Q: Which surface does the binder cover on this target, a NUDIX domain-containing protein from Nonomuraea?

The target is: MTQIARLPAPSPGGDRHKAVGEDTVPTCTVSASLLVMHRLGRWLILRESAGRNRWRLPGGLAQAGECPRQAAARLAREEIGLDLPAFDLLLTSWISGDAGQPGQVVLLFSSRTINDDDLAAMTLQKPVVNSWCLGALDADLPVLPLLAEQLASMKIHGRGHYLEQQHPTAPRPALERTGSP

The starting minibinder is: MKVIDENGKEIPMKSKFSPKKPDPYALADEVAGKSLEDTNIMFEPDDDNPNIVDVEIHDDDGKVYKLRLED

A: It covers a strand of the target around Trp132, which pairs with the binder's second strand. Nearby, the target offers a nonpolar patch (Trp55, Cys133, Pro142), basic side chains (Arg42, Arg47, Lys126) and a helix carrying Asp117. All structures and binding effects here come from prediction, not laboratory measurement. Each step mutates the template, meaning the best binder so far.

Q: Are Pro22→Trp, Glu37→Tyr and Phe43→Trp together favourable for binding?

A: No, they are predicted to be very unfavourable. The binder's Pro22 and Phe43 both rest against the target's Trp132 in the template, while position 37 only grazes target Arg42. The variant has no reliable placement. Two bulky indoles may crowd one site.

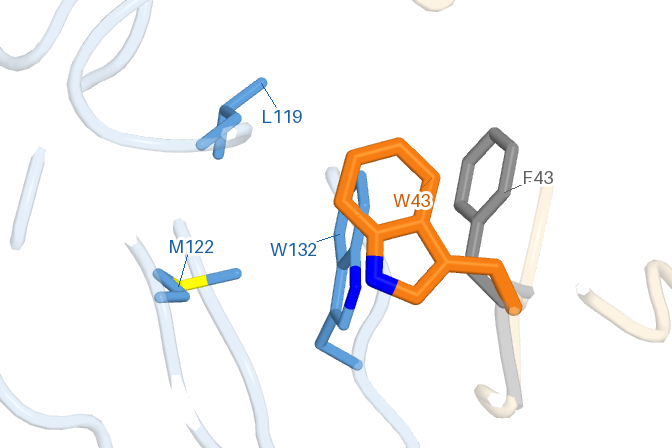
Phe43→Trp, overlaid on the template's pose, with the old side chain gray, the new one orange and target Leu119, Met122 and Trp132 blue. Only one of the repeated predictions is pictured each time, with dashes for its possible hydrogen bonds; the text follows the consensus of the predictions, so the two can differ.

Q: Does the Tyr25→His, Asp38→Glu variant hold onto the target as well as before?

A: No, its predicted hold is far weaker, and the model cannot dock it with confidence. Binder Tyr25 lies against target Leu40, which a smaller, more polar histidine may cover poorly. Position 38 has no lasting contact to lose.

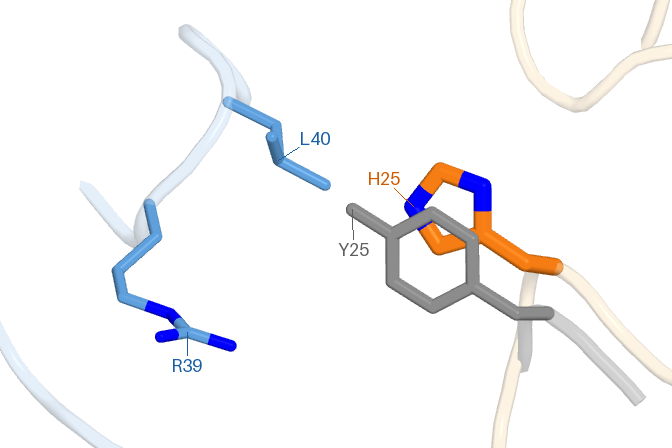
Tyr25→His beside target Arg39 and Leu40.

Q: Tell me whether Glu44→Asn with Asp46→Phe leaves binding better or worse.

A: Much worse, by prediction, with no dependable pose. Neutral asparagine cannot keep binder Glu44's salt bridge to target Arg47, and phenylalanine removes an acid that brushes target Lys126. Losing negative charge beside these basic residues is a plausible cause.

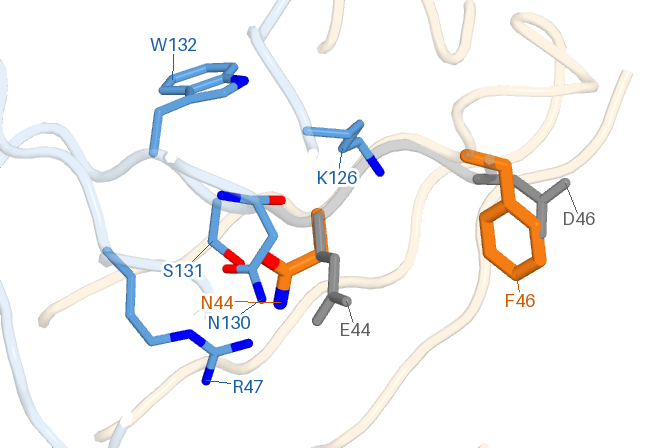
Glu44→Asn and Asp46→Phe, overlaid on the template's pose, near target Arg47 and Lys126.

Q: Do Lys21→Phe and Ile41→Ala leave affinity intact?

A: No, predicted affinity drops sharply, and the binder's position becomes uncertain. Its Lys21 pairs with target Asp117 and leans on Ala120; phenylalanine cannot supply that charge. Alanine also shortens a side chain that lightly touches the target's strand from Trp132 to Leu134.

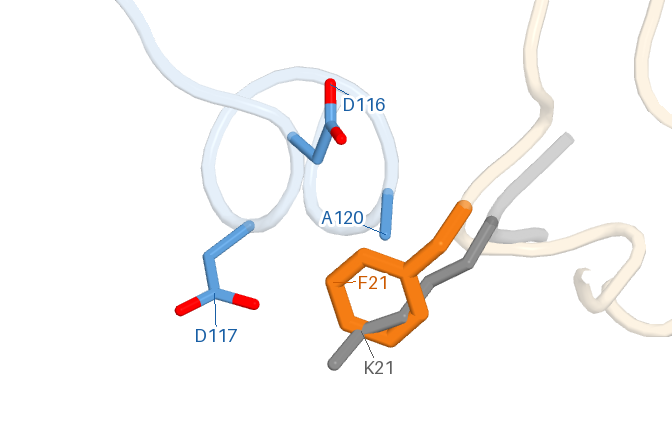
Lys21→Phe near target Asp116, Asp117 and Ala120.

Q: Is Glu37→Arg with Phe43→Val a favourable change?

A: No, it is computed to be unfavourable. Valine keeps the backbone hydrogen bond and packing with target Trp132, though with less surface than a ring. The new arginine sits near target Arg42, where like charges may repel. Binder Tyr25 gains hydrogen bonds to target His38 and Arg39, apparently without compensating.

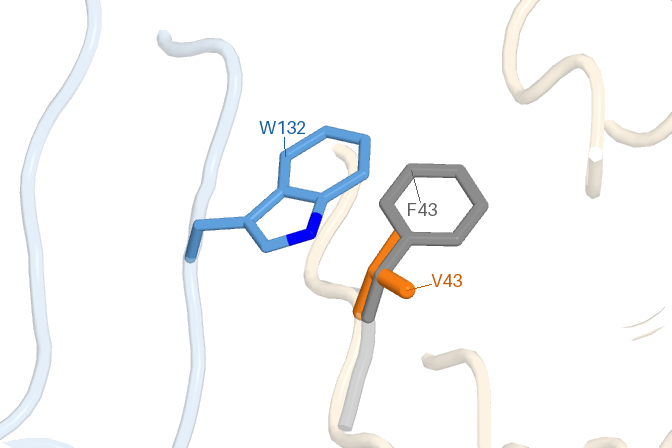
Phe43→Val against target Trp132.

Q: With Lys20→Ala and Tyr25→Trp, does the binder hold on as well?

A: No, it is expected to hold far less well, and no convincing complex emerges. Binder Lys20 only skims target Leu119 and Ala120. Tryptophan may fit poorly where the tyrosine meets target Leu40, but either mutation could be responsible.

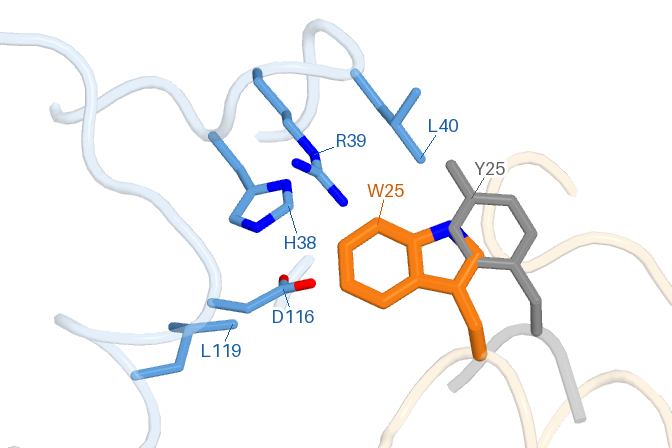
Tyr25→Trp among target His38, Arg39, Leu40, Asp116 and Leu119.

Q: Do Glu37→Ser, Met42→Phe and Pro45→Glu leave binding better or worse?

A: Better, in the prediction, and this becomes the template. Binder Phe42 occupies methionine's patch on target Trp55, Cys133 and Pro142, which plausibly suits an aromatic ring. Glu45 retains proline's packing on target Leu124, forms a salt bridge with Lys126 and bonds backbone to backbone with Asn130. Unlike proline, it has a backbone NH to offer. Ser37 makes no steady contact.

Elsewhere in the binder, Asp23 pairs with target Arg39, while Asp47 loses its bridge to target Lys126 and Pro22 leaves target Trp132. No single mutation can take the credit.

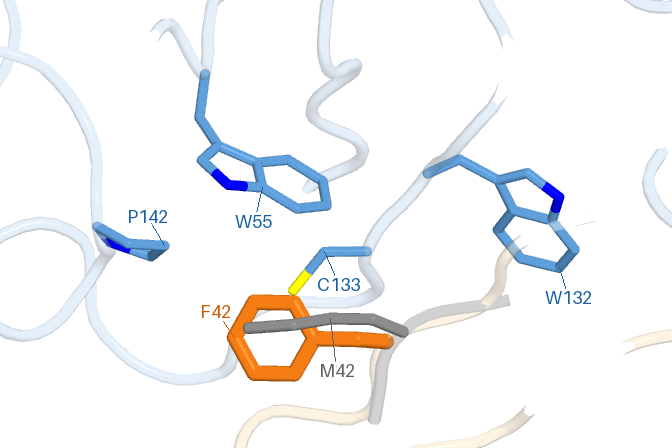
Met42→Phe with target Trp55, Trp132, Cys133 and Pro142.

Q: Is affinity intact after Tyr25→Asp and Thr39→Val?

A: Predicted affinity actually rises greatly, and both mutations join the template. Binder Tyr25 by now hydrogen-bonds to target His38 and Arg39 and also packs against Leu40, Arg42 and Leu134. Aspartate trades all that for a salt bridge to target Arg39, taking over from binder Asp23, despite lying near the target's acidic Asp116. Binder Pro22 returns to target Trp132, and Pro24 reaches target Leu119.

Val39 keeps threonine's backbone hydrogen bond to target Arg42. A small acid at 25 may seat the binder better than the rings tried there, although valine may also help by favouring the strand.

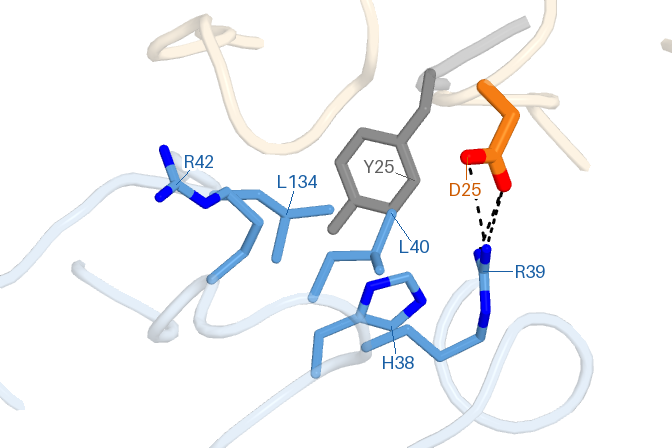
Tyr25→Asp among target His38, Arg39, Leu40, Arg42 and Leu134.

Q: Are Pro24→Asp, Ile41→Leu and Glu45→Trp favourable?

A: No, the model finds them strongly unfavourable and gives no trustworthy pose. Aspartate puts a charge where binder Pro24 meets target Leu119 and Leu134. Leucine reshapes position 41, which packs and pairs backbones with that same Leu134. Tryptophan cannot form the salt bridge to target Lys126. Any of these could matter.

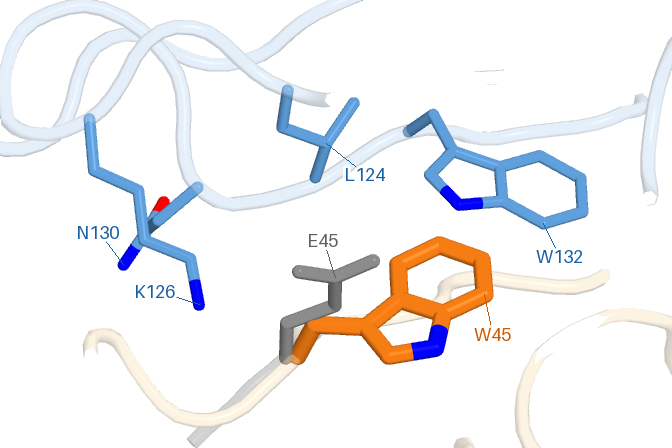
Glu45→Trp, overlaid on the template's pose, near target Leu124, Lys126, Asn130 and Trp132.

Q: Does the Phe17→Thr, Pro22→Val variant keep its grip?

A: No, the predicted grip is much weaker. Valine loses proline's contact with target Trp132, and may loosen the binder's loop. Position 17 stays off the target with either residue, though it could affect the binder's own fold.

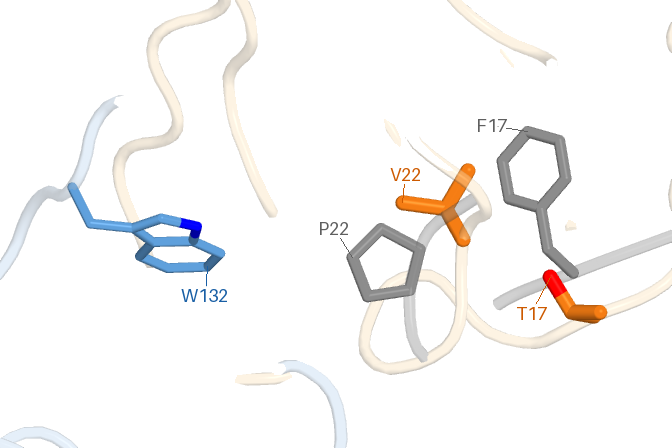
Pro22→Val and Phe17→Thr, with target Trp132.

Q: Tell me how binding compares with the template's after Lys21→Leu, Asn40→Arg and Phe43→Trp.

A: It is far worse, as modelled. Leucine still touches target Ala120 but gives up the salt bridge with Asp117. Binder position 40 shifts from target Gly135 and Ala136 to Ala139 and the backbone of Asp140. Trp43 keeps its contacts with target Trp132 and adds a backbone hydrogen bond to Ser131. The lost charge pair is a reasonable suspect, though binder Pro24 also slips off target Leu134.

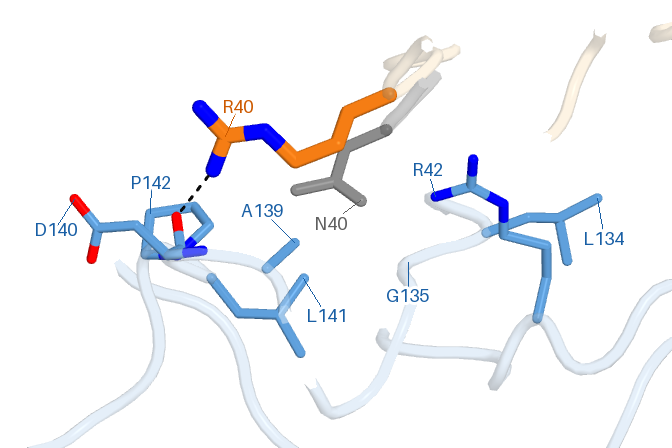
Asn40→Arg near target Gly135, Ala139 and Asp140.

Q: Do Ser37→Pro, Phe43→Met and Asp47→Glu preserve affinity?

A: No, computed affinity falls steeply. In this template, binder Ser37 touches target Leu40 and bonds through its backbone to Arg42; proline keeps only the bond. Met43 retains the contacts with target Trp132, and Glu47 remains peripheral, near target Lys126. Binder Ile41 stops packing on target Leu134. These modest shifts do not clearly explain so large a loss.

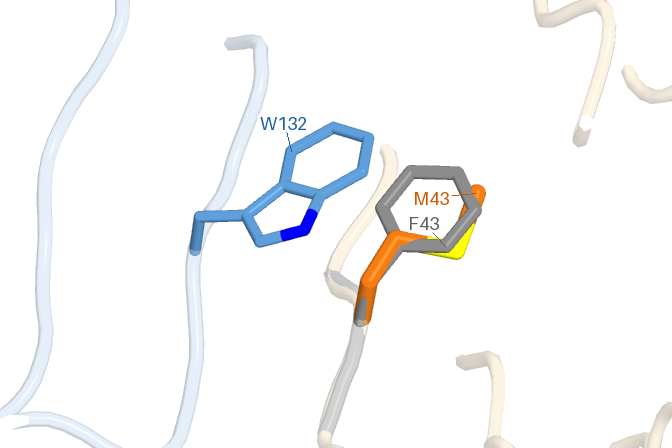
Phe43→Met against target Trp132.

Q: Is the combination of Lys21→Gly, Asp23→Ser and Glu45→Asp favourable?

A: No, it is predicted to be highly unfavourable, with no settled placement. Glycine removes the side chain that pairs with target Asp117. Aspartate keeps the charge at 45 but may be too short to engage target Leu124 and Lys126 as glutamate does. Serine removes an acid near target Asp116.

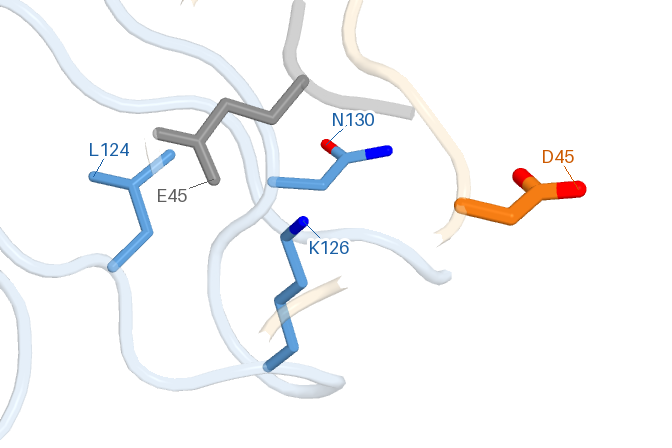
Glu45→Asp, overlaid on the template's pose, near target Leu124, Lys126 and Asn130.

Q: Does the binder hold on as well with Lys9→Glu and Asp23→Ser?

A: No, it is predicted to hold less well. Ser23 should ease repulsion from target Asp116, which it only grazes, and position 9 makes no steady contact either way. Binder Lys21 loses its packing on target Ala120, but the contacts leave the result largely unexplained.

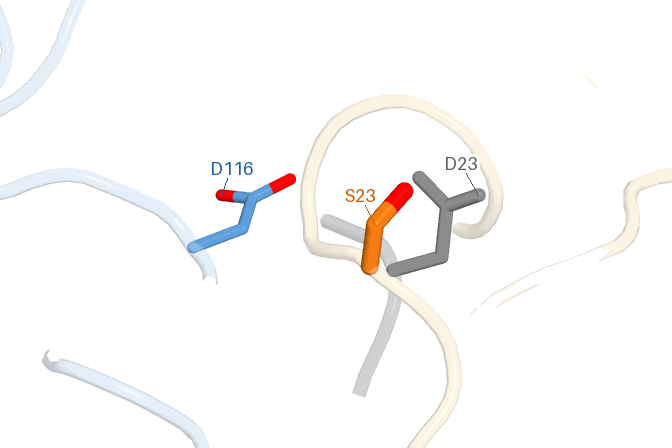
Asp23→Ser beside target Asp116.

Q: Is binding better or worse with Ser37→Ala, Phe43→Leu and Glu44→Asp?

A: Much worse, the prediction says, and the pose is unreliable. Alanine drops a hydroxyl near target Leu40 and Arg42, and leucine replaces the ring against target Trp132. The shorter acid at 44 may struggle to reach target Arg47 and Ser131 as glutamate does.

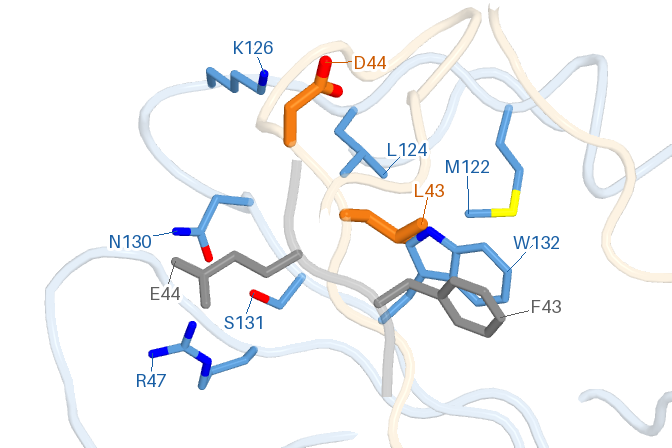
Phe43→Leu and Glu44→Asp, overlaid on the template's pose, near target Arg47, Ser131 and Trp132.

Q: Which design is best overall?

A: The template carrying Tyr25→Asp, Glu37→Ser, Thr39→Val, Met42→Phe and Pro45→Glu. Its modelled interface is confident, and its predicted binding is far better than the starting design's.

Its sequence is: MKVIDENGKEIPMKSKFSPKKPDPDALADEVAGKSLSDVNIFFEEDDDNPNIVDVEIHDDDGKVYKLRLED

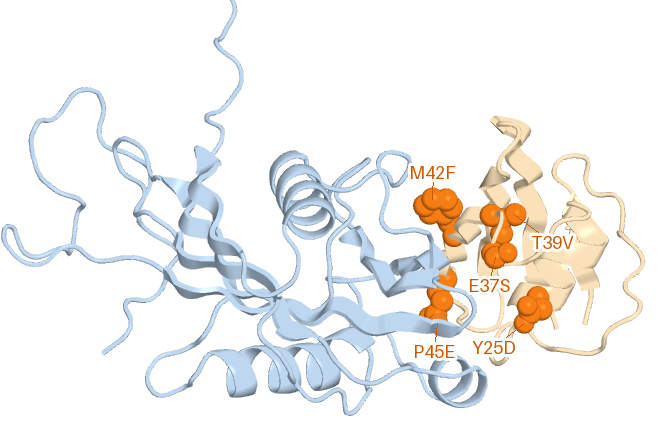
The final complex, with the target pale blue, the binder pale orange and side chains that differ from the start as orange spheres.

Q: What does this target want from a binder?

A: The predictions favour a strand whose binder positions 41, 43 and 45 pair with the backbone of target Leu134, Trp132 and Asn130. Along it, they favour isoleucine at 41, phenylalanine at 42 for the target's Trp55 patch, and phenylalanine at 43 against its Trp132.

Around that strand, they favour complementary charges: binder Lys21 for target Asp117, Asp25 for target Arg39, Glu44 for target Arg47 and Glu45 for target Lys126. The binder's prolines at 22 and 24 add compact nonpolar packing, and its Ser37 and Val39 offer backbone bonds to target Arg42.

The predictions argue against removing the charge at 21, shortening or neutralising the glutamates, putting rings at 25, or replacing Phe43 or those prolines. Since every step combines mutations, these preferences at single positions remain inferences.